Shaping a minibinder against a bacterial asparaginase

The target is a bacterial asparaginase, or possibly one domain of it, from the family of enzymes that hydrolyse asparagine. The site in question is built largely from loops and strands, and the binder is a helical protein of 82 residues. All structures and binding effects described here come from computation, and none is an experimental finding.

Target sequence: MDKSISIFVTGGTFDKEYDEINGQLYFKETHLQEILKLGRCTVPVEIDTLMMIDSLQMTPHHRSRIVDACRTCRHHRIIITHGTDTMVDTAKVLAEAGMDKTIILTGAMIPYKFGSSDGLFNMGCSLSFVQTLPPGVYVAMNGRYFSWDKVRKNRITGIFEEI

Starting binder: GYVERVDRIARAAVETDDPKELRRAATRFLFLFVKAGGYPNALASSAETAELVNRMYSAVRANDFEEFKRVAREWLEARARE

A model of the two together, with the target as the first chain:
């Protein structure tokens, strides 16, 4: 029984850092290894950085690359770290591809490096959900999971909620 | 409170033509948003202004400082109607 988890990194607020010299946010590297180590994760995980892009800048081509990665992945348990603004758009594209896999999209509202980030919490939940949910595409945010077609980001609160 | 701090940040952003000053305003907004816990409505006076906070944060994350300035202007206009 293959219990390994693939984590695909696409960027988003989770991996942004603040550049004090230039006064802006930027992508340097994924912090996912640090998060797994901090959580003392013992589940076999393979991490692959597909891209480092803000989700508002994603094109259909970027989303197609994510689909291709998931389709060719040998593991049936997949977590995708993704920007929250268009996370549901990518979830829809993945669901329409019709894969027999459990795919979780997650991210953060606050960058991991800021110390008050929700990223560690969301990743912990995602690790649990990907091991327990049936095949399908889900969003895992804010301590909850949602089917890809029953979720929205509430722009007033910044919280994901069922529709 | 937080709403008045956003007012000051937005005014600074709208009133400057200096890219460094615009980035400083955006930085102040970023840290205020994080301090407030990352909830747009924690910085807002209404649903309209909460959505503007969300858009300002999106602009800062994308390093789109001209968009940040445009949304800051919308913030001030919305606040003036209150």
């Amino acid at each position: 029984m293959d219990k390994s988890i693939s984590i695909f990194v696409t960027g988003g607020t989770f991996d942004k850092e603040y550049d004090e010299i230039n006064g802006q946010l930027y992508f340097k590297e994924t912090h996912l290894q640090e998060i797994l180590k901090l959580g003392r994760c013992t589940v076999p995980v393979e991490i692959d950085t597909l891209m480092m892009i803000d989700s508002l800048q994603m094109t259909p081509h970027h989303r197609s690359r994510i689909v291709d990665a998931c389709r060719t992945c040998r593991h049936h348990r997949i977590i995708i770290t993704h920007g929250t603004d268009t996370m549901v758009d990518t979830a829809k594209v993945l669901a329409e591809a019709g894969m027999d896999k459990t795919i979780i999209l997650t991210g953060a509202m606050i960058p991991y490096k800021f110390g008050s980030s929700d990223g560690l919490f969301n990743m912990g939940c995602s690790l649990s959900f990907v091991q327990t949910l049936p095949p399908g595409v889900y969003v895992a945010m804010n301590g909850r999971y949602f089917s890809w077609d029953k979720v929205r980001k509430n722009r007033i609160t910044g919280i994901f909620e069922e529709i | 409170g937080y709403v008045e701090r956003v007012d000051r940040i937005a005014r600074a952003a709208v009133e400057t033509d200096d890219p460094k000053e615009l980035r400083r305003a955006a930085t102040r907004f970023l840290f205020l948003f994080v301090k407030a816990g990352g909830y747009p409505n924690a910085l807002a006076s209404s649903a309209e202004t909460a959505e503007l906070v969300n858009r300002m944060y999106s602009a800062v994350r994308a390093n789109d400082f001209e968009e940040f300035k445009r949304v800051a202007r919308e913030w001030l206009e919305a606040r003036a109607r209150e």

On the target, Tyr18, Leu25, Met109, Ile110 and Phe114 offer a hydrophobic surface to the binder's second helix. A target loop containing Ile156 meets the binder's following loop and third helix, and that helix continues past the target's charged Lys153 and Asp85. Each step is compared with the incumbent, the best design so far.

What happens when binder Arg61 changes to Thr? The arginine hydrogen bonds to target Thr13 and forms a salt bridge with Asp85, close to Lys153, while its backbone bonds to Lys16. Predicted affinity increases, and this design becomes the incumbent. Thr61 keeps the backbone bond and rests against target Leu25. Elsewhere, binder Ala62 reaches target Asp54, and binder Leu30 loses target Phe114. Removing a positive charge from beside Lys153 may be worth more than the salt bridge was.

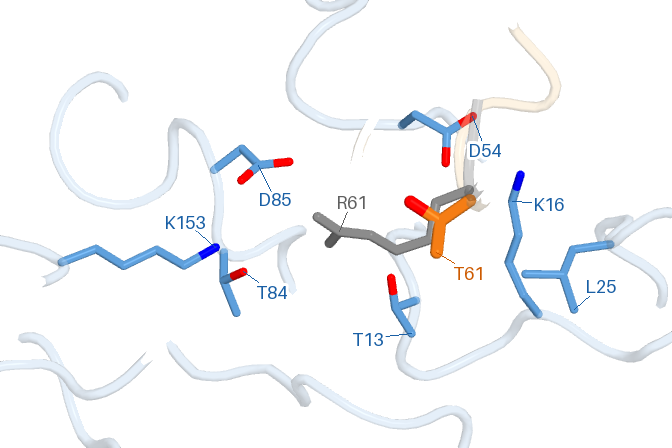
Binder Arg61 to Thr, with the old side chain gray, the new one orange, and target residues including Leu25, Asp85 and Lys153 blue. In every panel, a dashed line is a polar contact in that particular model; the text follows the consensus of the predictions, so the two can differ.

What about Ala47 to Asp, in the binder's third helix? The alanine lies against target Ile156. The design is predicted to bind better, so Asp47 is carried forward. It still touches Ile156, and binder Glu51 now does too, while Ala62 loses its contact. Fuller coverage of the isoleucine may help, although these small shifts do not establish a cause.

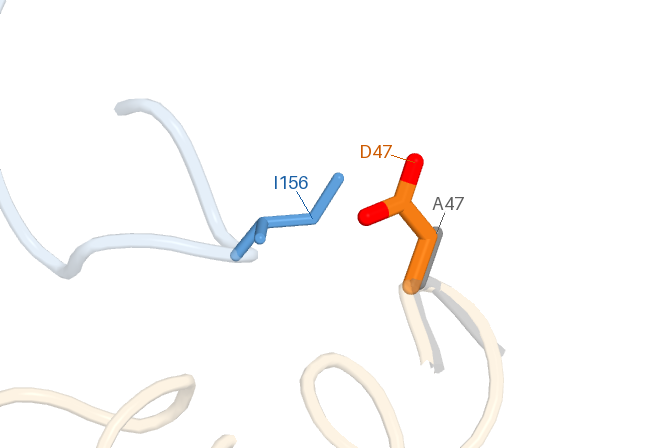
Binder Ala47 to Asp beside target Ile156.

How does the binder respond to Pro40 to His together with Tyr57 to Ile? The loop proline sits on target Ile156, Thr157 and Gly158, and the tyrosine, in the third helix, lies on target Met109 and hydrogen bonds to its backbone. Predicted binding is far weaker, and the incumbent stays. His40 bonds to the backbones of target Arg155 and Thr157 but leaves Ile156, while Ile57 has no lasting contact. Losing the proline's rigidity or the tyrosine's reach could each be costly, and this step cannot separate them.

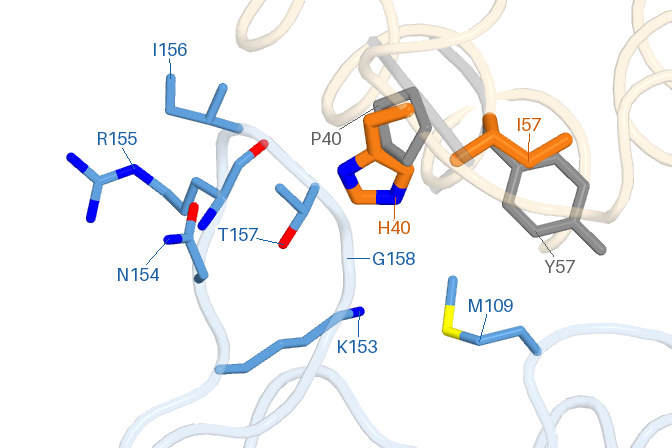
Binder Pro40 to His and Tyr57 to Ile, with target Met109 and the stretch from Lys153 to Gly158.

Does Asp17 to Glu matter? This binder loop residue has no regular contact with the target. Predicted affinity is essentially unchanged, and Asp17 remains. The glutamate also stays clear of the target, so keeping the same charge here probably leaves the interface undisturbed.

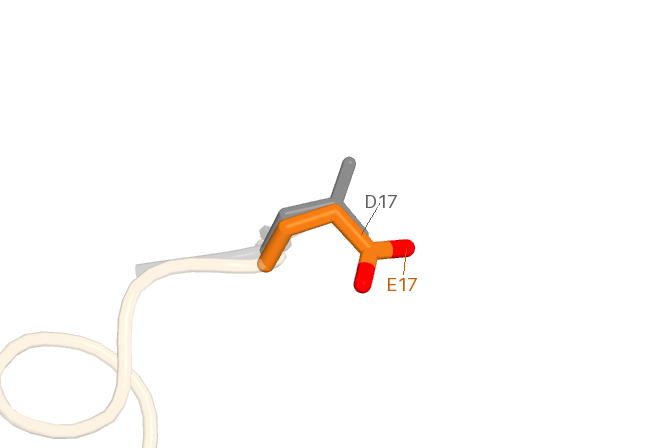
Binder Asp17 to Glu, with no target residue near enough to be drawn.

Now consider Phe31 to Trp in the binder's second helix, where the phenylalanine meets target Tyr18 and Phe114. What does a larger ring do? The design is predicted to bind about as well as before, and Phe31 stays. Tryptophan touches the same partners, which suggests that the smaller ring already supplies what this aromatic patch can use.

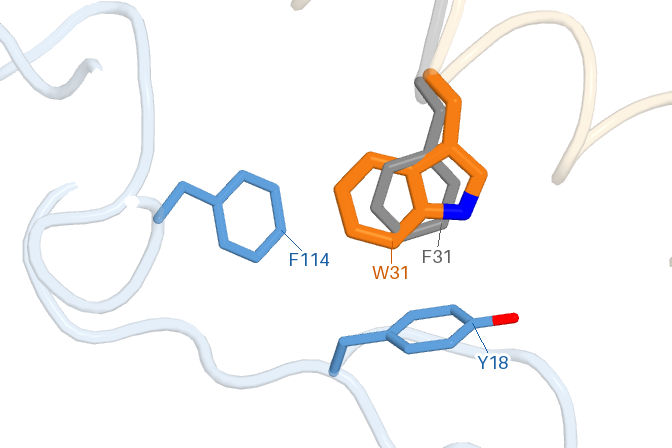
Binder Phe31 to Trp against target Tyr18 and Phe114.

Suppose binder Arg23, which hydrogen bonds from the second helix to the backbone of target Asn22, changes to Leu. What follows? Predicted binding holds about level, leaving the incumbent in place. Leu23 settles against target Gly23, while binder Thr27 loses its hydrogen bond to target Tyr18 and binder Phe65 leaves target Gln24. The new packing may offset these losses, or the lost contacts may be worth little.

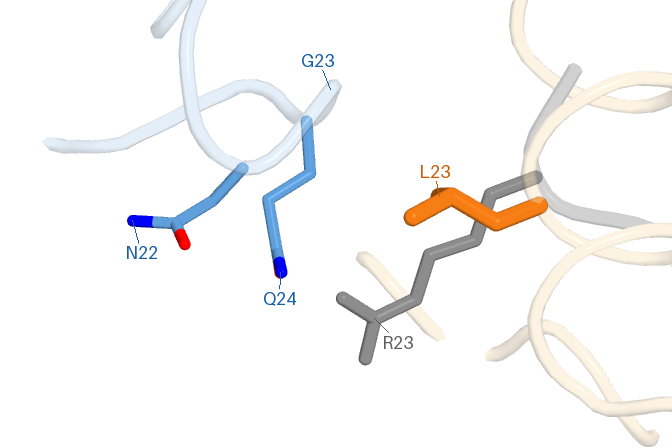
Binder Arg23 to Leu near target Asn22, Gly23 and Gln24.

What comes of pairing Gly38 to Asn with Glu51 to Leu? The binder's loop glycine only grazes target Met109, Ile110 and Thr157, and its third-helix glutamate touches Ile156. Predicted affinity decreases sharply, and neither substitution is kept. Yet contacts are added: Asn38 and binder Phe33 reach target Ile110, and Leu51 covers Arg155 as well as Ile156. Perhaps the loop needs glycine's flexibility, or the acid complements the nearby positive target residues. Either substitution could be responsible.

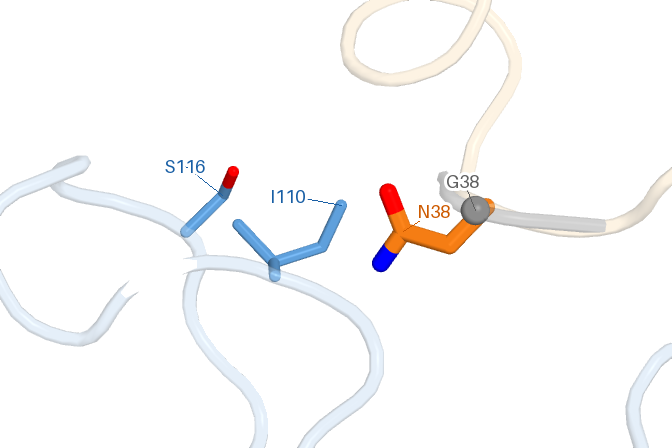
Binder Gly38 to Asn with target Ile110 and Ser116.

And Phe65 to Val, in the binder's fourth helix? The phenylalanine leans on target Gln24. There is little change in predicted affinity, so the incumbent stands. Val65 makes no steady contact, binder Arg23 trades its hydrogen bond for packing on target Gly23, and binder Thr27 again loses its bond to Tyr18. This edge of the interface appears able to rearrange at little cost.

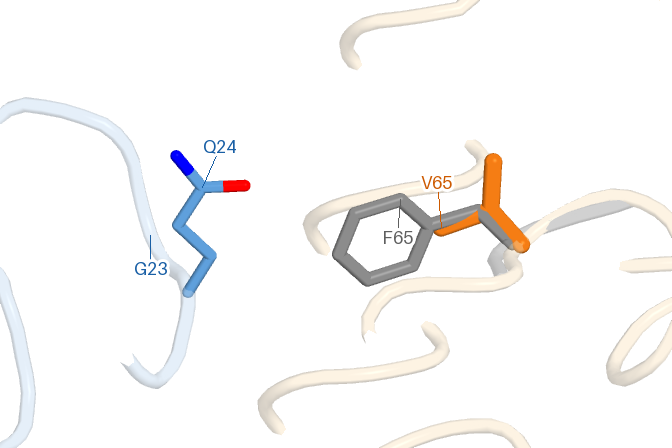
Binder Phe65 to Val near target Gly23 and Gln24.

What is the effect of Ala50 to Val? This alanine in the binder's third helix points at target Ile156. The design is predicted to bind much worse and is set aside. Val50 still touches Ile156, but binder Asp47 and Glu51 both lose it, and binder Asn54 swaps its packing on target Arg155 for a bond to that residue's backbone. The branched side chain probably acts as a wedge where alanine lets the helix lie close.

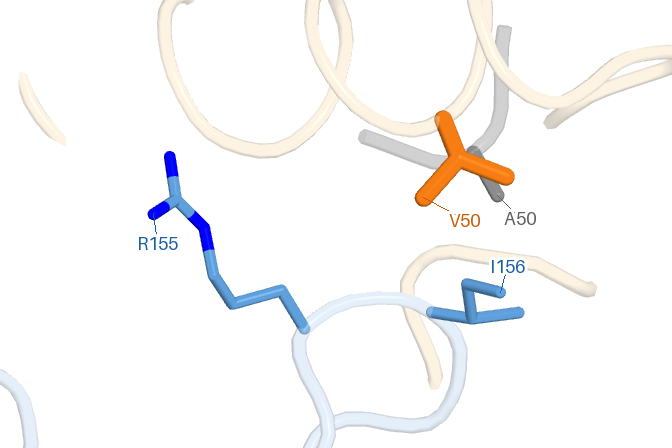
Binder Ala50 to Val beside target Arg155 and Ile156.

How does Tyr57 to Arg fare on its own? The binder's tyrosine, recall, holds target Met109 by both packing and a backbone hydrogen bond. Predicted binding is weaker, and Tyr57 stays. Arginine preserves both interactions and adds a hydrogen bond to target Thr13 and a salt bridge to Asp85, while binder Ala62 bonds to target Gln57. However, it brings a positive charge near target Lys153, just as Arg61 did. Repulsion, along with the loss of the aromatic ring, plausibly outweighs the additions.

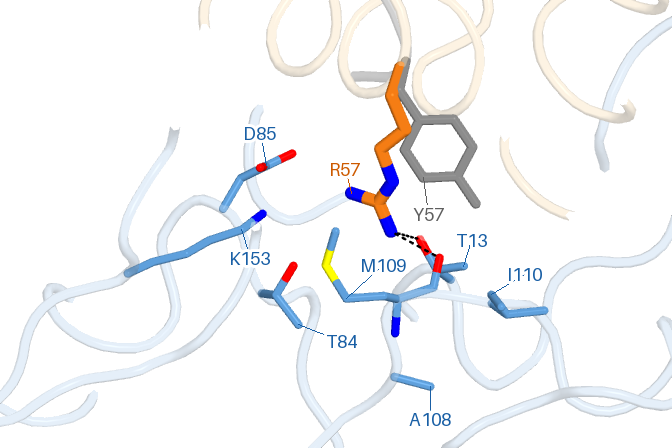
Binder Tyr57 to Arg among target Thr13, Asp85, Met109 and Lys153.

Where does Asn54 to Gln lead? The asparagine, in the binder's third helix, rests on target Arg155. Predicted affinity stays about the same, and the substitution is not adopted. The longer amide keeps that contact and hydrogen bonds to target Lys153. Binder Ala62 regains target Asp54, while binder Glu51 loses Ile156. The new bond may do little more than replace one with water.

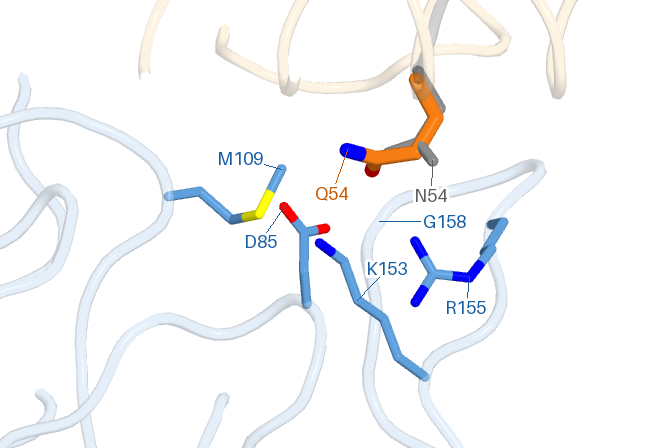
Binder Asn54 to Gln with target Asp85, Lys153 and Arg155.

What if binder Asn54 changes to His while Phe29 changes to Leu? The asparagine touches target Arg155, and the phenylalanine, in the second helix, has no steady partner on the target. Predicted binding is stronger, and both substitutions enter the incumbent. His54 hydrogen bonds to target Lys153 and lies against both Lys153 and Arg155, binder Ala62 touches target Asp54, and Leu29 stays off the target. Since glutamine bonded to Lys153 without a gain, the ring's extra packing is a possible explanation. Leu29 could also act through the binder's own fold, so neither can take the credit alone.

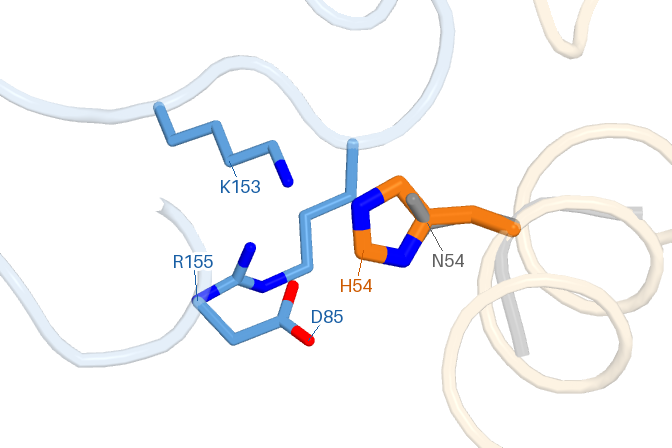
Binder Asn54 to His with target Asp85, Lys153 and Arg155.

What does Asn41 to Gln do in the binder's loop? The asparagine touches target Ile156 and Thr157, and its backbone hydrogen bonds to that of Ile156. Predicted affinity decreases, so Asn41 is retained. Glutamine makes the same contacts, which leaves the result unexplained, though the shorter side chain may support the loop's shape better.

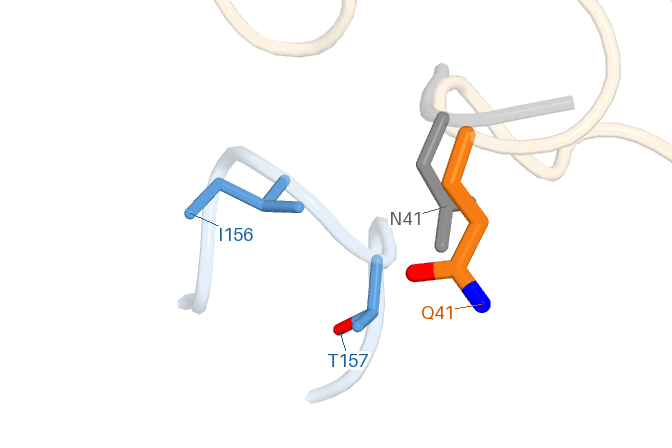
Binder Asn41 to Gln beside target Ile156 and Thr157.

How about binder Phe65 to Tyr? In the present incumbent, the phenylalanine only brushes target Gln24. The design is predicted to bind about equally well, and Phe65 remains. Tyrosine just skims target Gly23 and Gln24. As with valine, the position seems too peripheral to contribute much.

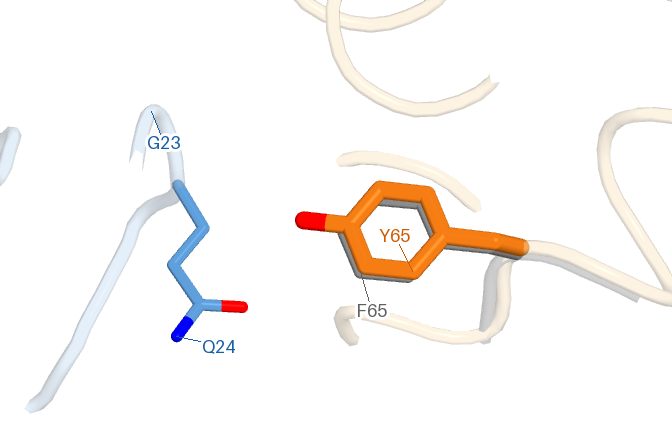
Binder Phe65 to Tyr near target Gly23 and Gln24.

What happens with Leu30 to Glu in the binder's second helix? In the incumbent, this leucine nestles against target Leu25 and Phe114. Predicted binding is much weaker, and the leucine stays. Glu30 touches the same residues, but binder Tyr57 loses its packing on target Met109, even as binder Glu51 and His54 add contacts with target Arg155. The likely cost is taking a carboxylate out of water and placing it among hydrophobic side chains.

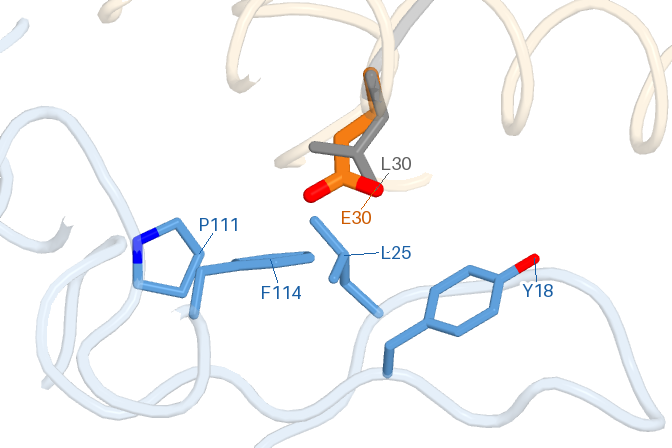
Binder Leu30 to Glu among target Tyr18, Leu25, Pro111 and Phe114.

The best design overall carries Phe29 to Leu, Ala47 to Asp, Asn54 to His and Arg61 to Thr. It is predicted to bind far better than the starting binder, and its interface is modelled with confidence.

Final binder: GYVERVDRIARAAVETDDPKELRRAATRLLFLFVKAGGYPNALASSDETAELVHRMYSAVTANDFEEFKRVAREWLEARARE

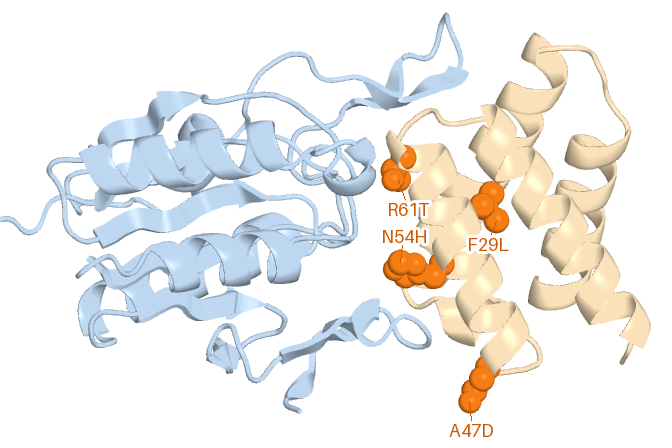
The whole final complex, with the target pale blue, the binder pale orange and the side chains that differ from the start as orange spheres.

What, then, does this target want? The predictions favor a nonpolar face on the binder's second helix, with leucine at 30 and an aromatic ring at 31 against the target patch of Tyr18, Leu25 and Phe114. Binder Phe33 and Val34, though never varied, extend that face to target Met109 and Ile110. Around target Ile156, they favor a close fit from binder Asn41, Asp47 and a small Ala50. Binder Gly38, Pro40 and Glu51 are sensible to keep, although each was changed only in a pair.

Further along the binder's third helix, the predictions favor Tyr57 on target Met109, a small neutral Thr61 and, with credit shared with Leu29, His54 against target Lys153 and Arg155. Binder positions 17, 23 and 65 tolerate the changes tried. The predictions argue against an acid at binder position 30, branched bulk at 50, a longer amide at 41, and arginine at 57 or 61, where a salt bridge to target Asp85 comes with a like charge beside Lys153.